Single replacements in a nanobody designed against a phage XRE family transcriptional regulator

The target was an XRE family transcriptional regulator from unclassified Caudoviricetes, possibly a single domain of that protein, with the sequence: MKLMSVGELLKDGYLEPSGMSLNELASKLEVSPSSLSRVITGKSVLTVEMAIKLESVWPRKAYTWLHHQLKHQLQEVGYYD

The starting binder was a nanobody (VHH) of 117 residues: QVQLVESGGGLVQAGDSLRLSCAASGRSFEDYDLGWFRQAPGKERERVASISHDGFETDYADSVKGRFTISRDNAKRTLYLQMNTLKPEDTAVYYCAASREFGPLYWGQGTQVTVSS

Backbone model:
Amino acid sequence: MKLMSVGELLKDGYLEPSGMSLNELASKLEVSPSSLSRVITGKSVLTVEMAIKLESVWPRKAYTWLHHQLKHQLQEVGYYD
Amino acid sequence: QVQLVESGGGLVQAGDSLRLSCAASGRSFEDYDLGWFRQAPGKERERVASISHDGFETDYADSVKGRFTISRDNAKRTLYLQMNTLKPEDTAVYYCAASREFGPLYWGQGTQVTVSS
């Protein structure tokens, strides 16, 4: 089964259902909107620092975000065949 | 398919304690990261506390550190928030929320906490 990227998961699973704008989330996380946008679009990885900051908005822990990202990254290079 | 139901809210005076409960229905409660959030009238919802699926990692908003304690009981499928030394600023609707690696985010309906001075 193909996993969503962590950026797709954040956008489609959390941000859009919440009704929060990207700018509102960036403000809550105290990050720039451009850095958050790059994570959502897959142009940058989700960092440990940003994953910790996401804990202020949703119950999902930093470990759970980063574990998903790792599994997706392994899948993308064919690790699971 | 998880339903979350909060209870234990009410009207109390400043300095009092309350214990909130969040009962979960459905399977695999032990796989969920859990949290308490609150929303006061006219304000954005904010995190109060969170606890990891294995129970080892807890975190708290600065405004409640030292006064509130989050805990979970996997056997009873229940999340708790012990709220001590309540302040009028703690007045809000309190929501529990649950997330695991695969599946949707779940929210409860909320329980009102009102702290009078």

The site centred on the target loop W58, P59, R60 and K61 and the helices around it. In the starting design, binder CDR3 lay against target Y14 and the loop, CDR1 and CDR2 met target K61, Y63 and T64, and framework residues F37 and R47 covered the stretch from target S56 to P59. Residues are numbered sequentially along each chain rather than by an antibody scheme. All structures and binding effects described here, however plausible, were computed and not measured. Each design carried one replacement in the binder and was compared with the running best, initially the starting design.

Predicted binding after S99->Q, in CDR3, was far worse than that of the running best. The serine had donated or accepted a hydrogen bond with target Y14 and rested against target R60, whereas the glutamine variant could not be placed on the target with confidence. Glutamine can also form hydrogen bonds, but its polar group probably reached too far for this spot.

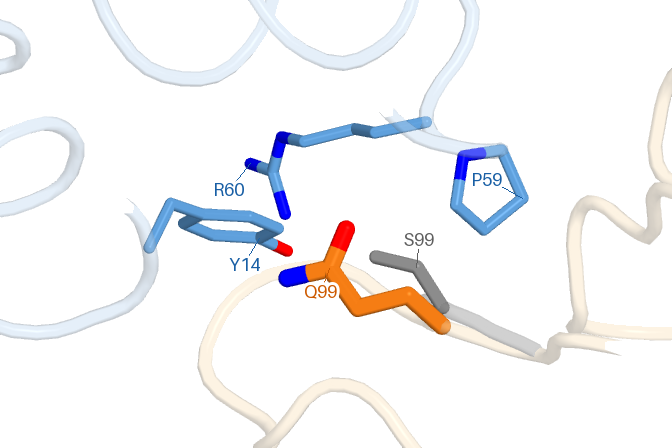
S99->Q near target Y14, P59 and R60, with the variant laid onto the earlier design's pose, the old side chain in gray, the new one in orange and target residues in blue. In every panel, a dashed line is a polar contact in that particular model; only those that persist from model to model count as bonds in the text.

S99->Y was examined next, and modelled binding was greatly diminished by it. No reliable complex emerged. Tyrosine retains a hydroxyl but carries it at the end of a large ring. Together with the glutamine result, this suggested that there was room only for a short side chain beside target Y14 and R60.

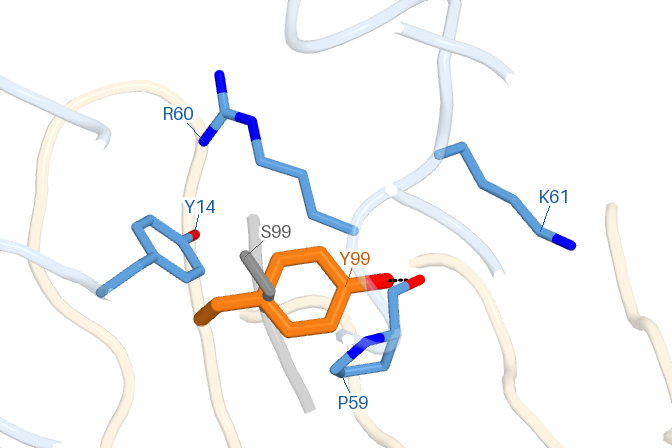
S99->Y with target Y14, P59, R60 and K61.

For predicted binding, E57->D in CDR2 was beneficial. The glutamate had only grazed target K61, while the aspartate lay against that lysine and formed a salt bridge with it. Shortening the side chain by a methylene apparently positioned the carboxylate better, enough to outweigh its new proximity to the like charge of target E55. This design became the running best.

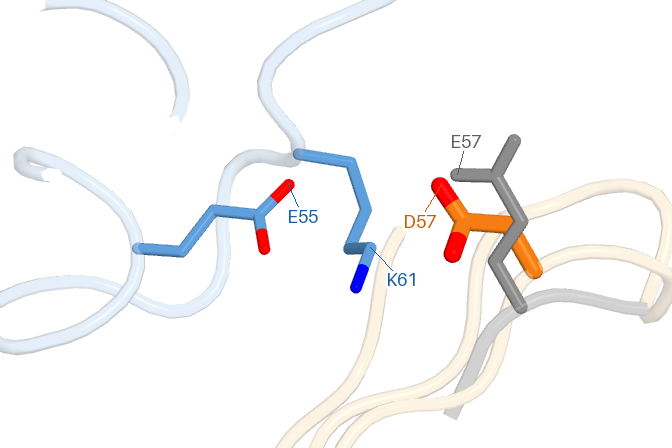
E57->D with target E55 and K61.

Computed binding after D57->Y was far worse than that of the running best. The tyrosine found a contact with target Y63 and removed the charge near target E55, but it gave up both the packing and the salt bridge with target K61. Pairing with the lysine seemed to be worth more than the aromatic contact, and D57 was kept.

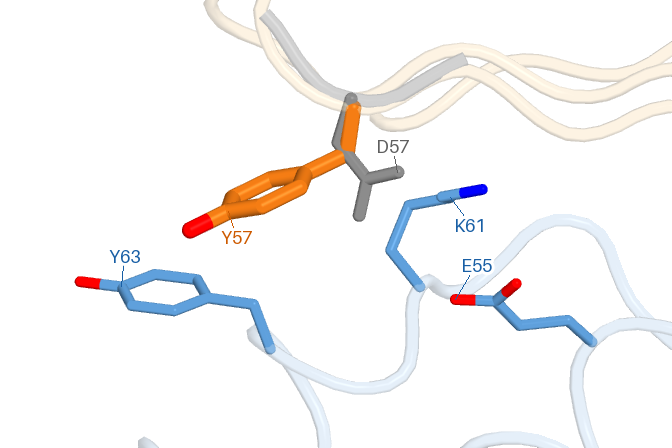
D57->Y with target E55, K61 and Y63.

The next design carried R100->S in CDR3, which diminished predicted binding. Arginine and serine both made a hydrogen bond to target R60 through the binder backbone, an interaction that needs no particular side chain. The contacts therefore did not explain the decline, and the replacement was not adopted at this step.

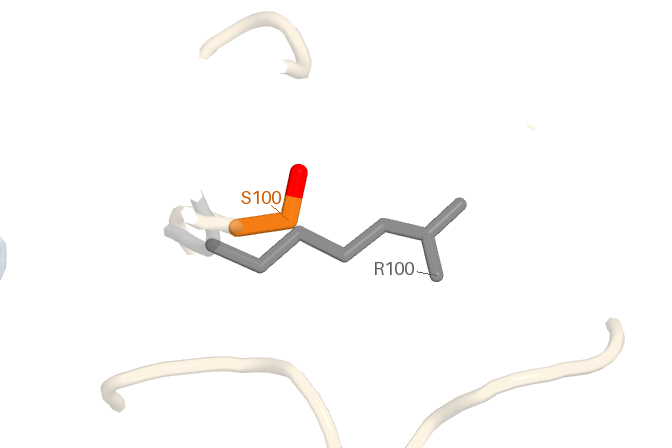
R100->S, with no target residue close enough to be drawn.

For modelled binding, L105->F in CDR3 was very harmful. The leucine had packed against target Y14, W58 and P59, and the phenylalanine kept the aromatic partners but lost the proline. A branched aliphatic side chain probably fitted this hydrophobic patch more closely than a flat, rigid ring could.

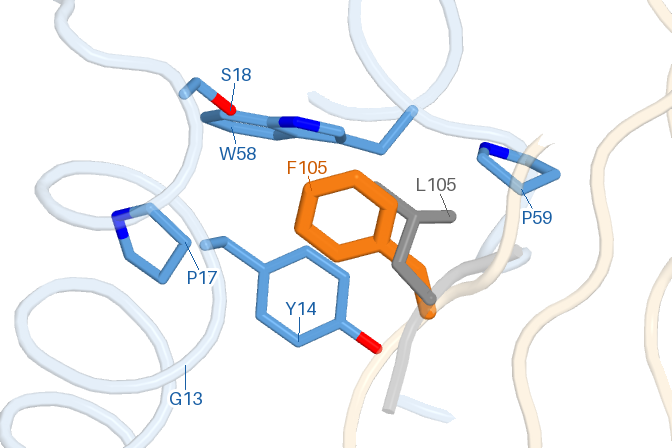
L105->F with target G13, Y14, P17, S18, W58 and P59.

Predicted binding after F102->I, also in CDR3, was much worse than that of the running best. The phenylalanine had rested on M1 and L3 at the target's N terminus, which the isoleucine only brushed. Here the shorter, β-branched side chain appeared to lack the reach of the ring, so hydrophobic character alone was not enough.

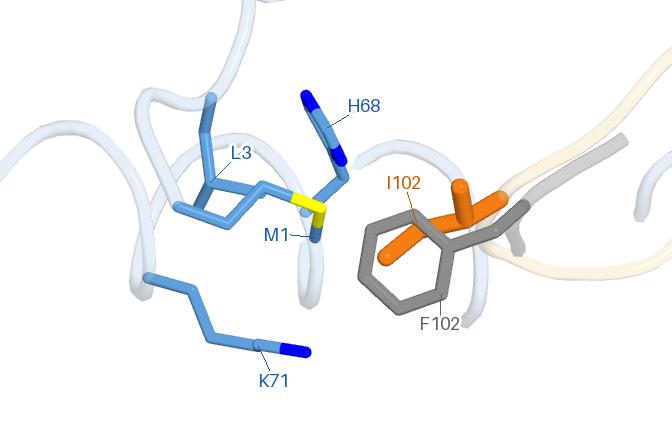
F102->I with target M1, L3, H68 and K71.

T58->W was examined in CDR2 and was predicted to diminish binding. Threonine and tryptophan each made only a glancing contact with target K61. The large indole thus added no useful packing, although the contacts gave no clear reason for the loss.

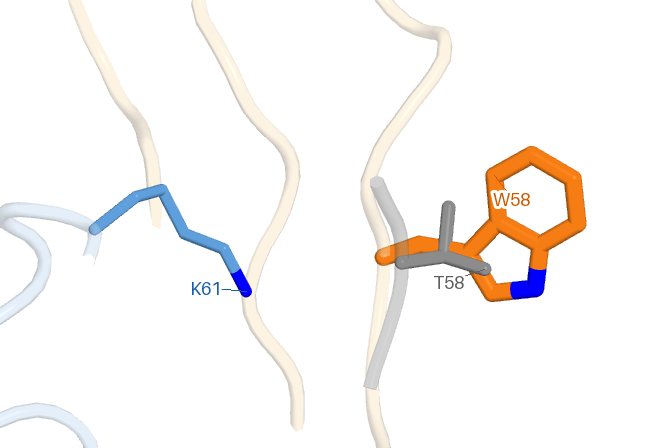
T58->W with target K61.

For computed binding, H53->D in CDR2 was strongly harmful. The histidine ring had lain against target Y63, and with aspartate the binder's position became uncertain. A small, charged side chain that favors water was presumably a poor substitute for a ring beside the tyrosine.

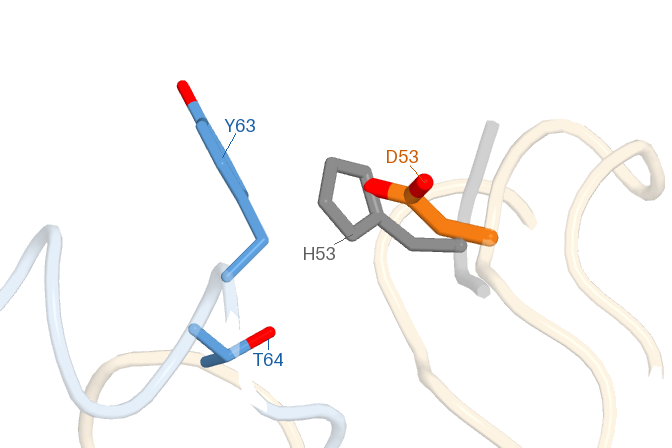
H53->D with target Y63 and T64.

Predicted binding after A98->L, near the start of CDR3, fell far below that of the running best. The alanine had been in slight contact with target P59, and the leucine variant gave no dependable binding mode. The added bulk may have crowded the target loop or disturbed the base of CDR3, so a light contact did not necessarily signal spare room.

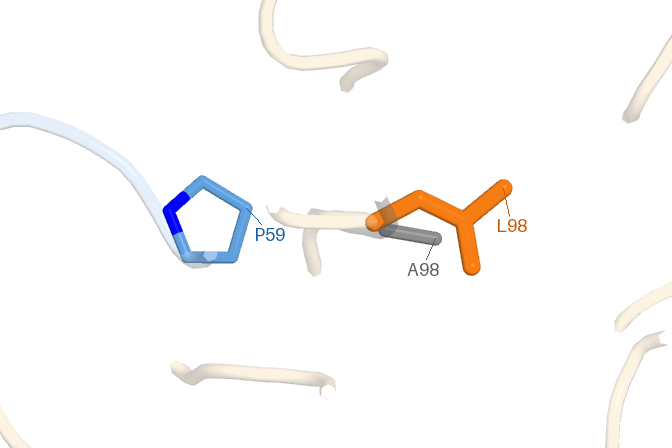
A98->L near target P59, with the variant laid onto the earlier design's pose.

The following design tested D33->N in CDR1, and modelled binding was sharply diminished. The aspartate had packed against target R60 and K61 and formed hydrogen bonds to the backbone of K61 and to T64. The asparagine variant could not be positioned reliably. Because the side chains are almost the same size, the result pointed to the carboxylate, which accepts hydrogen bonds at both oxygens and complements a basic loop.

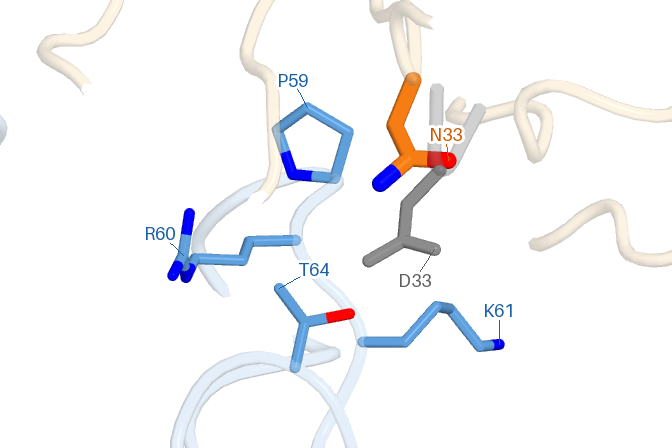
D33->N with target P59, R60, K61 and T64.

For predicted binding, S52->E in CDR2 was highly detrimental. The serine had sat at the edge of contact with target K61, and the glutamate left the complex poorly defined. An acid near a lysine can look attractive, but this one may have been too long, or may have added too much negative charge near binder D33 and D57.

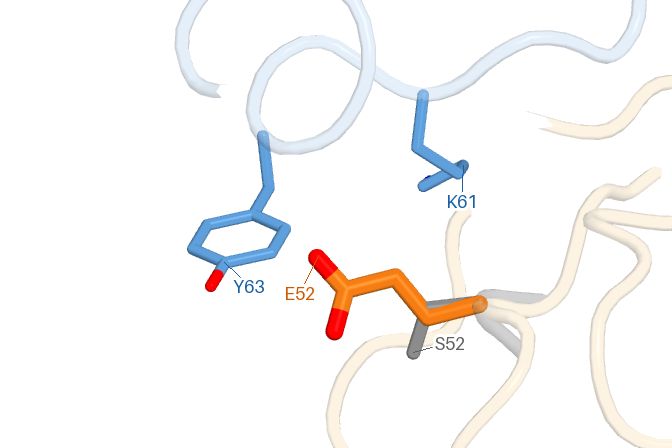
S52->E with target K61 and Y63.

Computed binding after E101->D, in CDR3, was far worse than that of the running best. The glutamate had packed against target H67, hydrogen bonded to it and formed a salt bridge with target K71. With aspartate, no convincing arrangement was found. The charge was unchanged, so the shorter side chain probably could not reach these partners. The same shortening had helped at binder position 57, which indicated that the best length of an acid depended on its location.

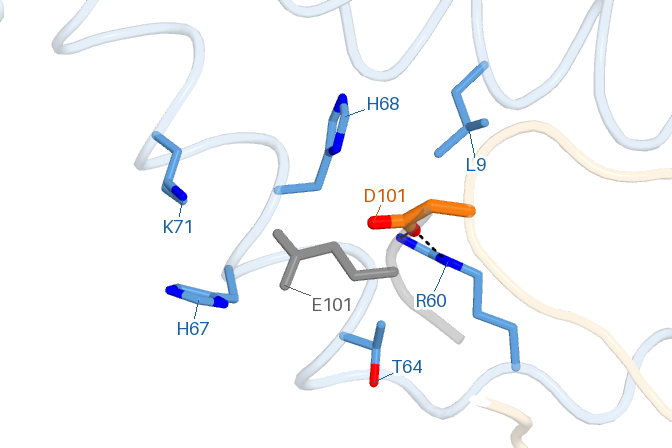
E101->D with target L9, R60, T64, H67, H68 and K71.

G35->D was examined in CDR1, and predicted binding was greatly reduced by it. The glycine had just reached target P59, whereas the aspartate variant had no well-supported placement. A side chain here may have collided with the target loop or forced a charge into a largely nonpolar part of the interface.

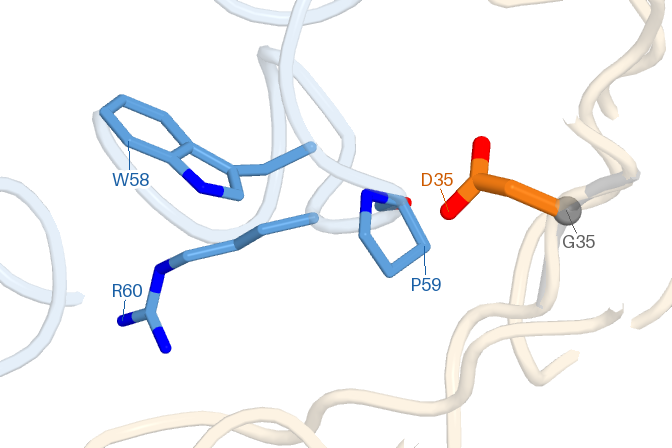
G35->D near target W58, P59 and R60, with the variant laid onto the earlier design's pose.

For modelled binding, D59->F in CDR2 was very harmful. The aspartate's only notable interaction had been an apparently unfavorable approach to the like charge of target E55, yet the phenylalanine variant could not be confidently placed. The contacts did not account for this. The ring may have been too bulky, or the acid may have contributed to the general attraction toward target K61.

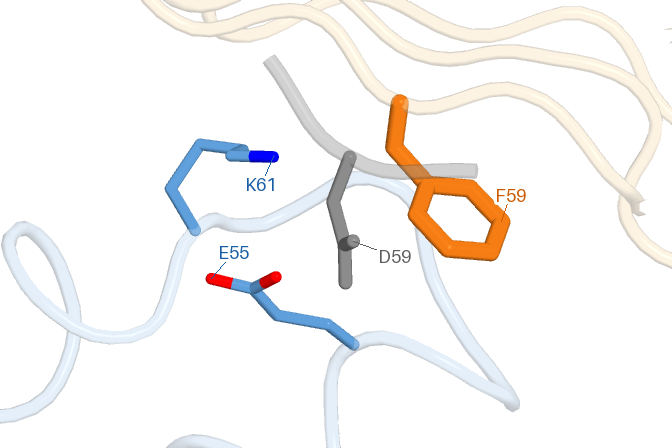
D59->F with target E55 and K61.

Predicted binding after D33->V was much worse than that of the running best, and the complex was again left uncertain. The valine side chain cannot make the aspartate's hydrogen bonds to target T64 and the backbone of target K61. As neither a neutral amide nor a small hydrophobic group had served, this position appeared to depend on the carboxylate.

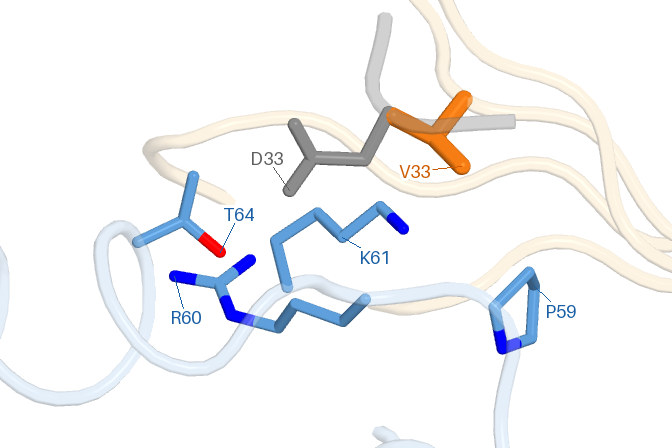
D33->V with target P59, R60, K61 and T64.

P104->G was examined in CDR3 and enhanced predicted binding. The proline had made no consistent contact with the target, while the glycine lightly touched target G13 and Y14. So small a contact was unlikely to be the whole explanation, and removing the proline's backbone constraint may have let CDR3 settle more comfortably against that helix. The replacement joined D57 in the running best.

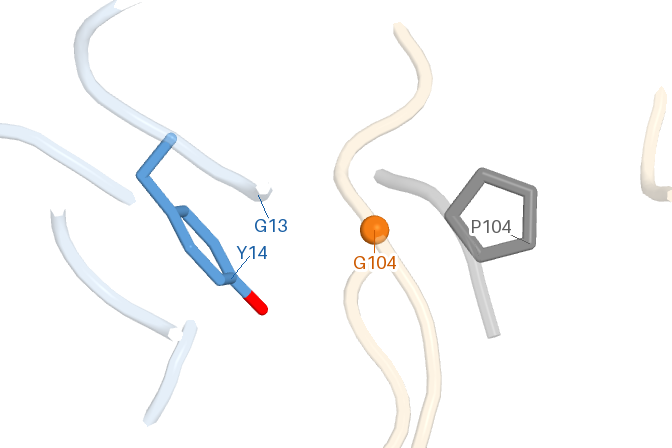
P104->G with target G13 and Y14.

R100->S was then made on the background containing G104, where it was beneficial for predicted binding. The backbone hydrogen bond to target R60 persisted, but binder E101 lost its hydrogen bond to target H67 and binder F102 no longer packed on target L3. These changes did not explain the gain. Since the same replacement had been unfavorable alongside P104, its effect may have depended on the conformation or flexibility of CDR3. This design became the running best.

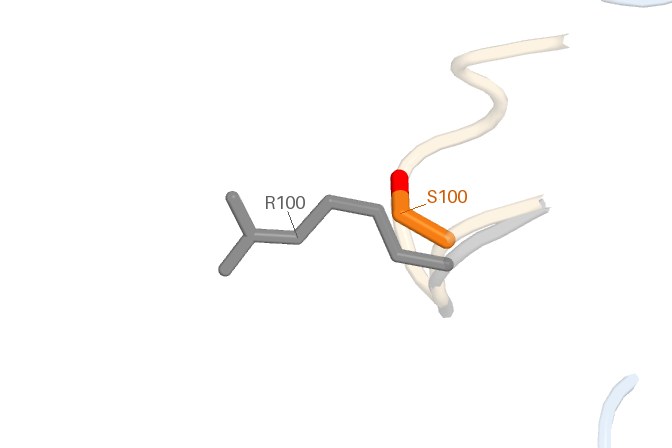
R100->S on the G104 background, with no target residue close enough to be drawn.

Computed binding after G103->S, in CDR3, was worse than that of the running best. The glycine had skimmed target L9, G13, Y14 and R60, whereas the serine held no lasting contact. Even a small side chain may have hindered the close approach or the backbone turn that glycine allowed, and G103 was retained.

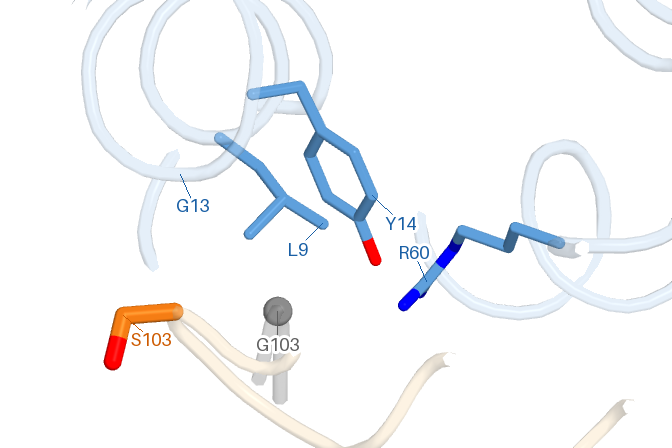
G103->S with target L9, G13, Y14 and R60.

The best design overall carried E57->D + R100->S + P104->G. Its predicted binding was far better than that of the starting design, and its interface was modelled with confidence.

Its sequence was: QVQLVESGGGLVQAGDSLRLSCAASGRSFEDYDLGWFRQAPGKERERVASISHDGFDTDYADSVKGRFTISRDNAKRTLYLQMNTLKPEDTAVYYCAASSEFGGLYWGQGTQVTVSS

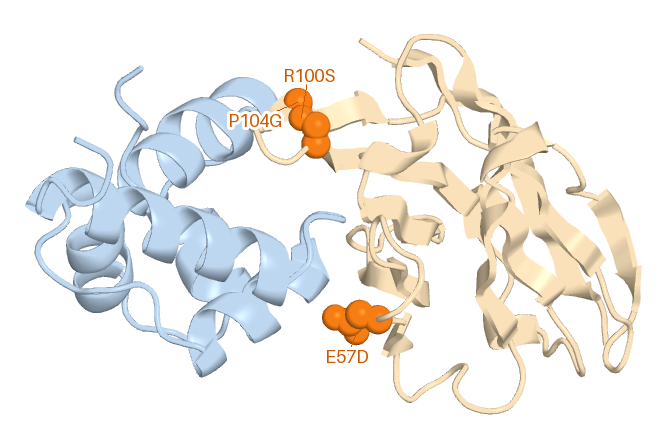
The whole final complex, with the target in pale blue, the binder in pale orange and the side chains changed by E57->D + R100->S + P104->G as orange spheres.

Taken together, the predictions favored a binder that met the basic target residues with acids of the proper length: D33 against R60 and K61 with a hydrogen bond to T64, D57 paired with K61, and the longer E101 reaching K71. They favored leucine at binder position 105 on the hydrophobic patch of target Y14, W58 and P59, and a small serine at 99 to hydrogen bond with Y14. In CDR3, glycines at 103 and 104 were preferred, as was serine at 100 once G104 was present. The final model also placed binder F37 and A97 against target P59, S50 in a hydrogen bond with target K61, and E44 and R47 in salt bridges with target K28 and E55 respectively, although none of these binder positions was varied.

The predictions disfavored larger side chains at binder G35, S52, T58, A98, S99 and G103, neutral replacements for D33 or D57, and a shorter acid at 101. They also disfavored exchanging the rings of H53 and F102 for the smaller residues tried, or putting phenylalanine in place of D59 or L105. On this surface, well-placed charges and a close fit of small residues appeared to matter more than added bulk.